Engineer: The target is a bacterial CinA family protein, possibly a single domain of it. What is the site like?

Analyst: It is mostly helical, with contributions from a strand and loops, and it mixes hydrophobic and charged side chains. The structures and binding effects we discuss are all computed, not measured.

Engineer: The target sequence is MNDADTYVLAETVINSATDKGLTIATAESCTGGWIAKSLTDIPGSSSAFLGGIVAYHNDIKEKLLGVEAETLEVYGAVSSETALEMAKNCAQKFGVDIGVSVTGVAGPAGGSESKPVGLVYFGLSDRNGTRTSKHLFEGTCRESIRRQAVAVALDLINKAVISI

The starting design, a 92-residue minibinder, is QKRSPEEARELLYKMLRVQYDIYKMTGDEDEIYTMVDSIKYLLKSYGPKDMIEFLAEQLPELKDFEVDEDDEESIEEFAKAAAEAFIKKMGQ

Predicted complex (target, then binder):
Amino acid sequence: MNDADTYVLAETVINSATDKGLTIATAESCTGGWIAKSLTDIPGSSSAFLGGIVAYHNDIKEKLLGVEAETLEVYGAVSSETALEMAKNCAQKFGVDIGVSVTGVAGPAGGSESKPVGLVYFGLSDRNGTRTSKHLFEGTCRESIRRQAVAVALDLINKAVISI
Amino acid sequence: QKRSPEEARELLYKMLRVQYDIYKMTGDEDEIYTMVDSIKYLLKSYGPKDMIEFLAEQLPELKDFEVDEDDEESIEEFAKAAAEAFIKKMGQ
């Protein structure tokens, strides 16, 4: 997965969302704004992409994305439960058709036995509800893990746009 | 903005290649359905006849595939066959 591949994903998302009059917002943790950057690389992206939040710390997940303190306490920041709330609340707060969230362990440090480096959870909220997925990306290279997560997130948005 | 037929074919091929790479990266068999949906969307958006002919030229498994361009179920079966053929080609 390289920059040209990410550009193709982002371009397809923006063009198809624009064609359908659909809007998108992002809630990013471990990707640090890279999903939003990829979308905004596309000329005319403001027709579909409204904005995003980089919620790198739990306090920001609570304050700006409305993630419940109990969710963070019980399940942690890297969990399907947190990803679900991030995506759902992102979509609601921005008033968009599609909200996407990403939270995970990009490494090279910070992993544990239960939440190893490369574990990333995704949330996707649209008119059909909110759903989550997870992947354990191979390797310990921080940039590679983040790049793979960006690609998966863009593909999730694309899938949602196509299905609507 | 409406793409030319050549630009639409190029977009389809690039998207399938990227989706194949995601499939390899994740091991997620559900990505095949994402590829199917992408093919169906682009066929509908840019005209099914030209895109079907293009895919049949690129993917030998499709040369004898019978398609009713006006039947959504026929289009879906073609898109499934095309995604599977593409995965086979890229796995060589």

In the binder's first helix, Met15 rests against the target's Val8, Leu9 and Thr12. Does Met15→Leu strengthen or weaken the complex?

Analyst: It is predicted to strengthen it, so Leu15 is carried forward. Leucine keeps the contacts with Val8 and Thr12 but loses Leu9. A compact, less flexible side chain may settle more easily against this surface.

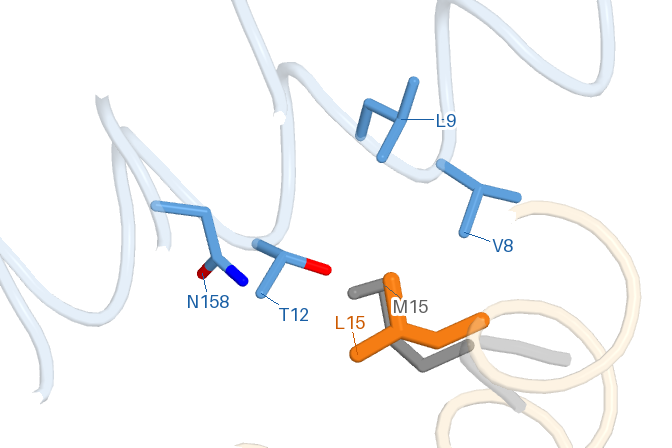
Met15→Leu near the target's Val8, Leu9 and Thr12, with the old side chain gray, the new one orange and target residues blue. These views use one predicted model apiece and draw its polar contacts as dashes; the text goes by what most predictions agree on, which may be fewer bonds.

Engineer: On the same helix, Val18 meets the target's Met1, Asp5 and Leu9. Is the Val18→Met variant predicted to strengthen or weaken binding?

Analyst: Predicted to weaken it greatly, so valine stays. Methionine reaches the same residues, but the binder's Ile22 loses the target's Met1. The longer side chain may crowd a snug spot.

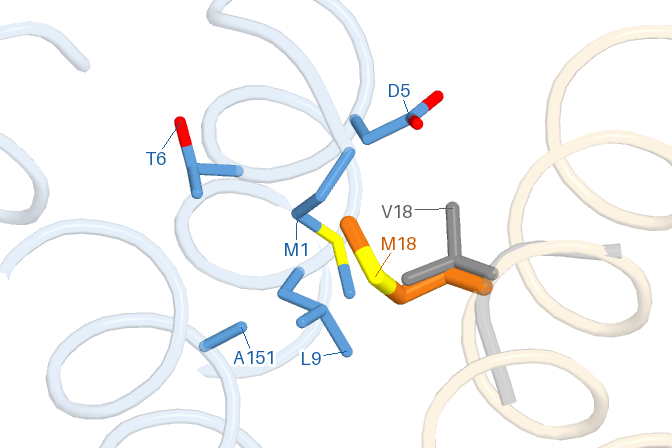
Val18→Met near the target's Met1, Asp5 and Leu9.

Engineer: Ile22 itself lies against the target's Met1, Leu9, Ala151 and Asp155. Would Ile22→Met likely compromise the binder's hold?

Analyst: Yes, it likely would, and isoleucine is retained. Methionine trades the target's Leu9 for Val152, while the binder's Val18 loses Met1. Binder positions 18 and 22 seem to fit as a pair, with short, branched side chains suiting both.

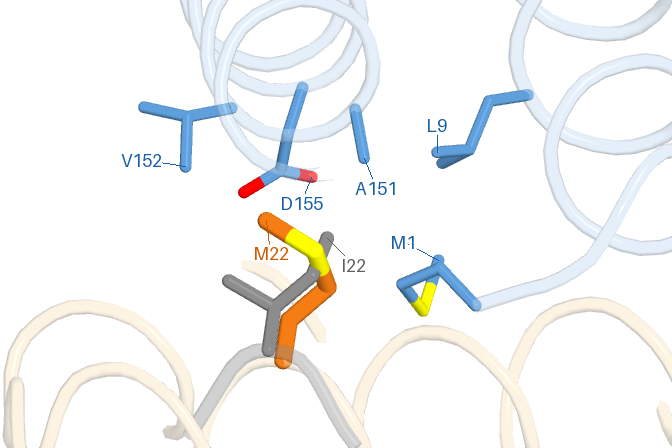
Ile22→Met near the target's Met1, Leu9, Ala151, Val152 and Asp155.

Engineer: In the binder's second helix, neither Ile32 nor Ser45 has a steady target contact. Does the Ile32→Leu/Ser45→Lys variant bind more tightly than the best design so far?

Analyst: Yes, it is predicted to, and both replacements are kept. Lys45 forms a salt bridge with the target's Asp19, while Leu32 still makes no steady contact. The new charge pair is a plausible reason, but the two effects cannot be separated.

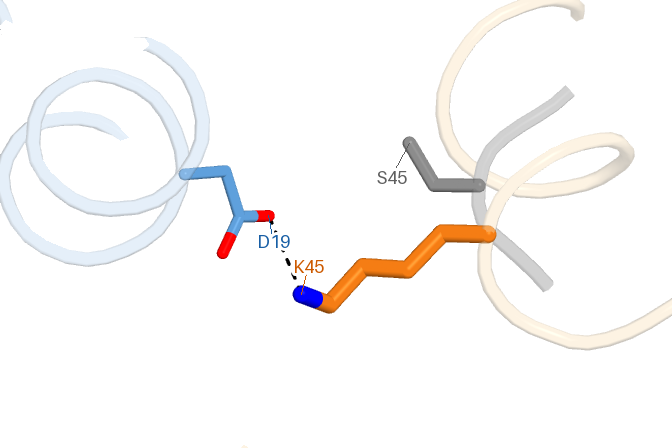
Ser45→Lys near the target's Asp19.

Engineer: Ser38, also in that helix, only grazes the target's Asn158 and Ile162. Does Ser38→Asn strengthen or weaken the complex?

Analyst: It strengthens the modelled complex and joins the design. Asn38 hydrogen-bonds to the target's Asn158, and the binder's Tyr41 gains contact with Ile162. The longer amide probably spans a gap that serine cannot.

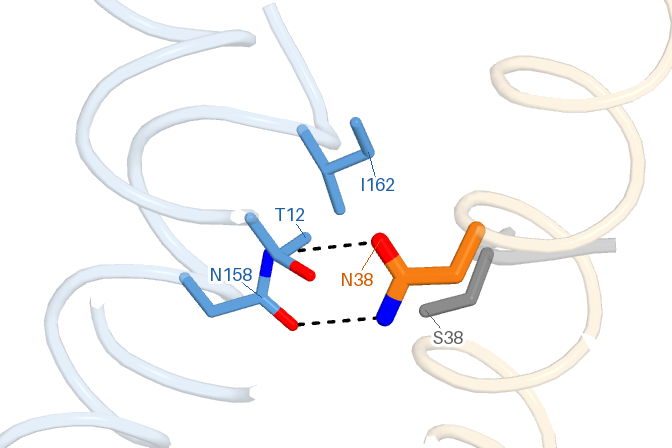
Ser38→Asn near the target's Thr12, Asn158 and Ile162.

Engineer: Back in the first helix, Lys14 leans on the target's Val8. Is Lys14→Arg predicted to strengthen or weaken binding?

Analyst: Neither; predicted binding stays about the same, so lysine remains. Arginine keeps Val8 and adds a salt bridge with the target's Asp5. Perhaps the cost of shedding water and ordering a long side chain offsets that attraction.

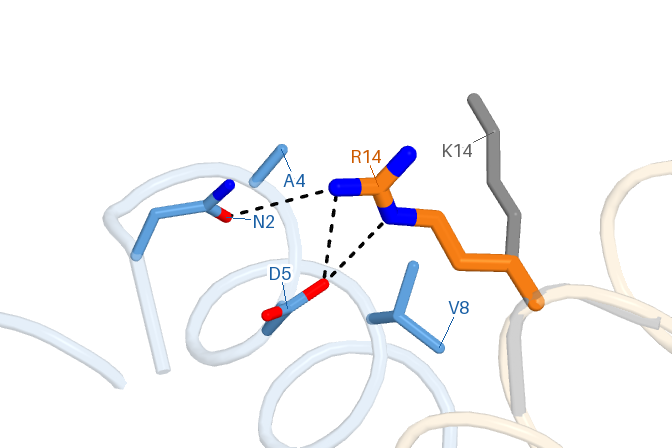
Lys14→Arg near the target's Asp5 and Val8.

Engineer: The binder's Tyr41 covers the target's Ser16, Asp19 and Ile162, and hydrogen-bonds to Asp19. Would Tyr41→Ile likely compromise the hold?

Analyst: Yes, severely in the prediction, so tyrosine stays. Isoleucine touches only Ile162. It seems to lack both the ring's reach across two target helices and the hydroxyl that engages Asp19.

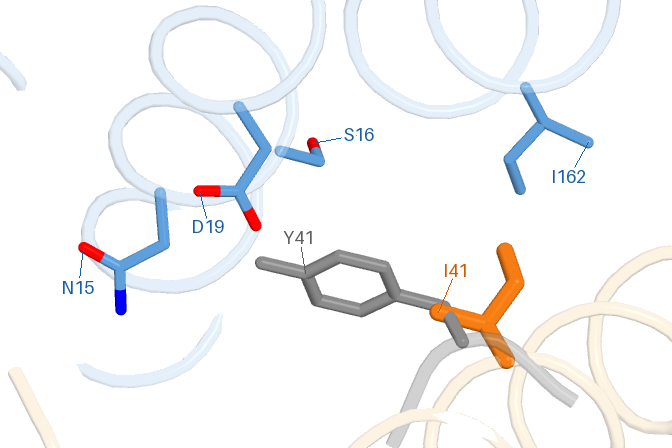
Tyr41→Ile near the target's Ser16, Asp19 and Ile162.

Engineer: Gly91, in the binder's fourth helix, has no lasting target contact. Does Gly91→Ala bind more tightly than the best design so far?

Analyst: No, predicted binding is essentially unchanged, and glycine remains. Alanine generally favors helices, but here it also stays out of the interface.

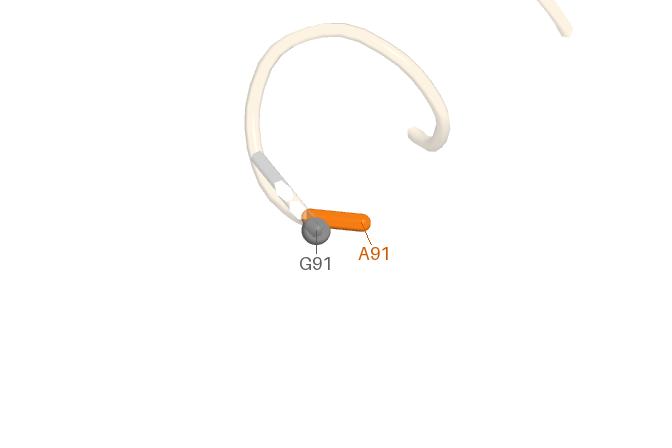
Gly91→Ala, with no target residue close enough to be drawn.

Engineer: The binder's Lys14 touches the target's Val8. Glu31, in the second helix, forms a salt bridge with the target's Lys159 but sits near its like-charged Asp155. Does Lys14→Ala/Glu31→Tyr strengthen or weaken the complex?

Analyst: It is predicted to weaken it, and neither is kept. Ala14 still touches Val8. Tyr31 hydrogen-bonds to the target's His135 and also contacts Val152, Asp155 and Leu156. However, Lys159 loses its salt bridges with both position 31 and the binder's Asp28. That may outweigh the gains, though the shortened side chain at 14 could contribute.

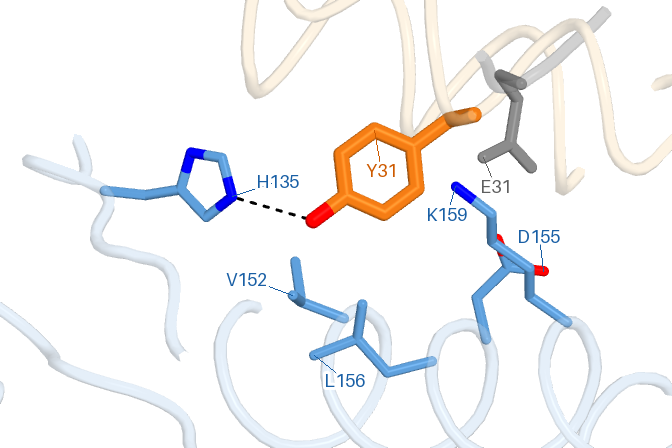
Glu31→Tyr near the target's His135, Val152, Asp155, Leu156 and Lys159.

Engineer: The binder's Leu15 sits against the target's Val8 and Thr12. Is Leu15→Tyr predicted to strengthen or weaken binding?

Analyst: Predicted to weaken it, so leucine stays. Tyrosine leaves Val8, touches Leu9 and Thr12, and hydrogen-bonds to the target's Asp155 and Asn158. Meanwhile the binder's Asn38 loses its bond to Asn158, Asp28 its bridge to Lys159, and Asp37 its contact with Ile162. The large ring appears to gain partners at the expense of other binder residues.

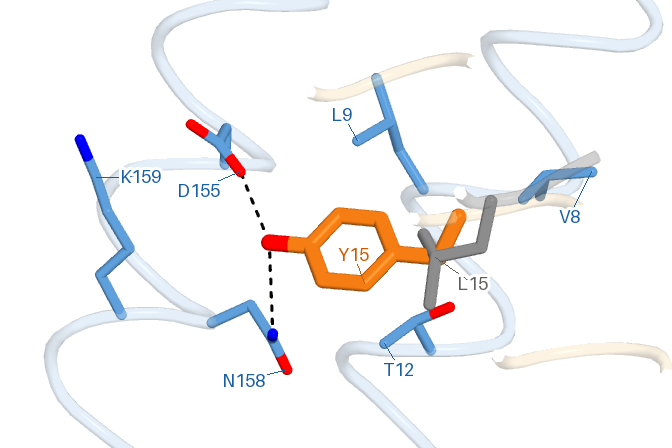
Leu15→Tyr near the target's Val8, Leu9, Thr12, Asp155 and Asn158.

Engineer: The binder's Ile22 touches the target's Met1, Leu9 and Asp155, and Glu31 lies by Asp155 while pairing with Lys159. Would Ile22→Ser/Glu31→His likely compromise the hold?

Analyst: Yes, the predicted loss is large, and both are dropped. Each new residue hydrogen-bonds to Asp155, and the binder's Asp30 replaces Asp28 in pairing with Lys159. But serine gives up Met1 and Leu9. Losing that hydrophobic contact is a likely cause, although histidine's share is unknown.

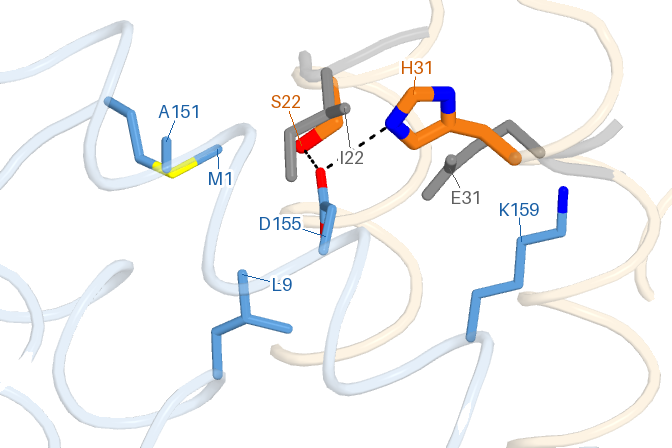
Ile22→Ser/Glu31→His near the target's Met1, Leu9, Asp155 and Lys159.

Engineer: Leu11, in the binder's first helix, just brushes the target's Val8 and Glu11. Does Leu11→Tyr bind more tightly than the best design so far?

Analyst: No, computed binding is much the same, so leucine remains. Tyrosine rests on the target's Thr12 and hydrogen-bonds to it, including its backbone. Those bonds may merely replace bonds to water.

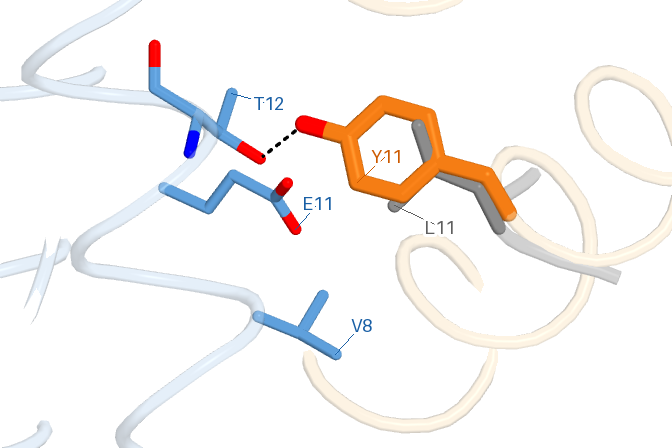
Leu11→Tyr near the target's Val8, Glu11 and Thr12.

Engineer: Arg3, in a binder loop, forms a salt bridge with the target's Glu11, and the binder's Glu31 still sits between Asp155 and Lys159. Does Arg3→Lys/Glu31→Thr strengthen or weaken the complex?

Analyst: It is predicted to strengthen it, and both are carried forward. Lys3 preserves the bridge. Thr31 hydrogen-bonds to the target's Asp155 and Lys159, and the binder's Tyr41 gains a bond to the backbone of the target's Asn15. The binder's Ile22 shifts from Leu9 to Ala151. A small, neutral hydroxyl plausibly serves both charges without repulsion, though neither replacement is isolated.

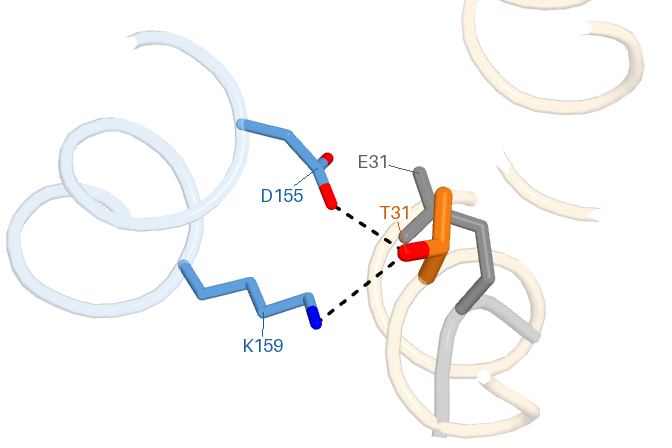
Glu31→Thr near the target's Asp155 and Lys159.

Engineer: In the binder's second helix, Asn38 bonds to the target's Asn158, and Tyr46 makes glancing contact with Asn15. Is Asn38→Tyr/Tyr46→Glu predicted to strengthen or weaken binding?

Analyst: Predicted to weaken it sharply, so neither is kept. Tyr38 still bonds to Asn158 and adds the target's Thr12, while Glu46 has no steady contact. The binder's Lys3 loses its bridge, and Ile22 trades Met1 and Ala151 for Leu9. The ring may shift the binder's seating, or removing Tyr46 may unsettle its fold.

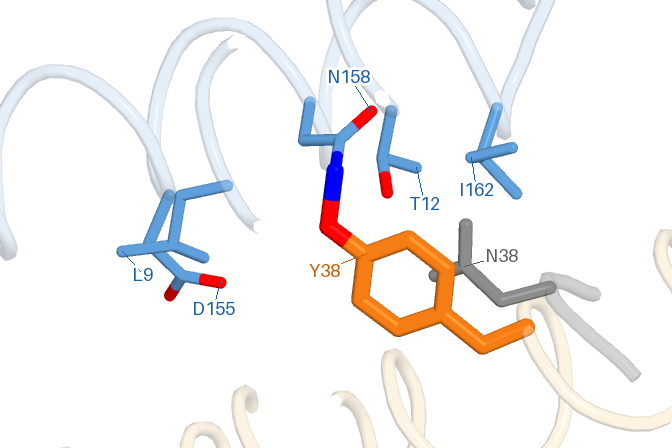
Asn38→Tyr near the target's Thr12 and Asn158.

Engineer: Met25, in the binder's first helix, lies against the target's Phe137 and Gln148. Would Met25→Leu likely compromise the hold?

Analyst: Unlikely; the hold probably stays the same, and methionine remains. Leucine keeps both contacts, suggesting that either hydrophobic shape fits.

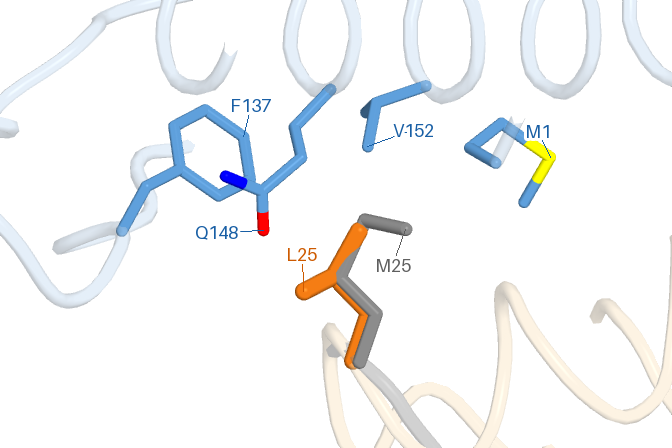
Met25→Leu near the target's Phe137 and Gln148.

Engineer: The binder's Lys14 touches the target's Val8, and Asp30, in the second helix, rests against Lys159. Does Lys14→Arg/Asp30→Asn bind more tightly than the best design so far?

Analyst: No, predicted binding is essentially unchanged, and neither is adopted. Arg14 again bridges to the target's Asp5, and it touches Ala4 and Val8. Asn30 only skims Lys159, and the binder's Thr31 loses its bond to that lysine. The effects may be small or may cancel.

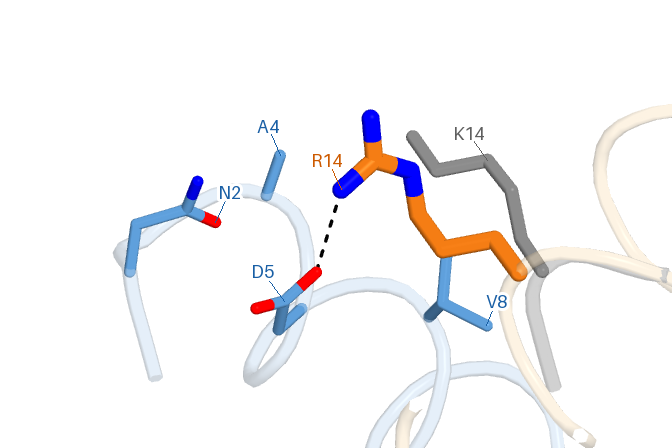
Lys14→Arg near the target's Ala4, Asp5 and Val8.

Engineer: Which design comes out best overall?

Analyst: The one carrying Arg3→Lys/Met15→Leu/Glu31→Thr/Ile32→Leu/Ser38→Asn/Ser45→Lys. It is predicted to bind far better than the start, with a confidently modelled interface.

Its sequence is QKKSPEEARELLYKLLRVQYDIYKMTGDEDTLYTMVDNIKYLLKKYGPKDMIEFLAEQLPELKDFEVDEDDEESIEEFAKAAAEAFIKKMGQ

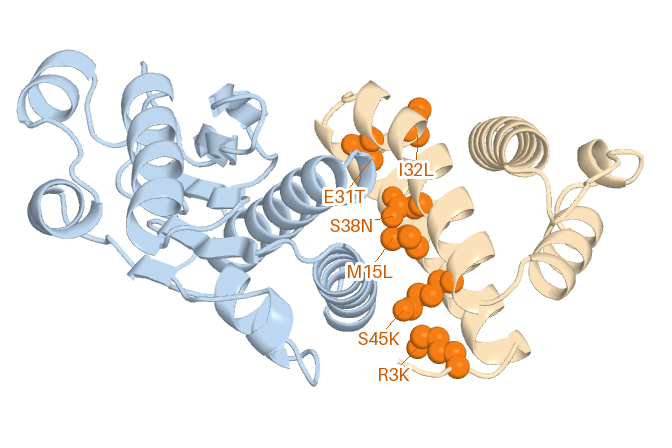
The final complex, with the target pale blue, the binder pale orange and side chains that differ from the start as orange spheres.

Engineer: What does this target want from a binder?

Analyst: On the binder's first helix, the predictions favor compact, branched hydrophobic residues: Leu15, Val18 and Ile22, against the target's Met1, Val8, Leu9, Thr12 and Ala151. Binder position 25 accepts methionine or leucine.

On the second helix, they favor Tyr41 spanning the target's Ser16, Asp19 and Ile162, and Asn38 bonding to Asn158. Thr31 between the target's Asp155 and Lys159, and Lys45 opposite Asp19, also look suitable, though each arrives with another replacement.

They disfavor methionine at binder positions 18 and 22, tyrosine at 15 and isoleucine at 41. Paired replacements also suggest caution with serine at 22 and rings at 31 or 38. Extra polar contacts from 11 or 14 bring no clear predicted gain, and new contacts that displace established ones tend to fare worse.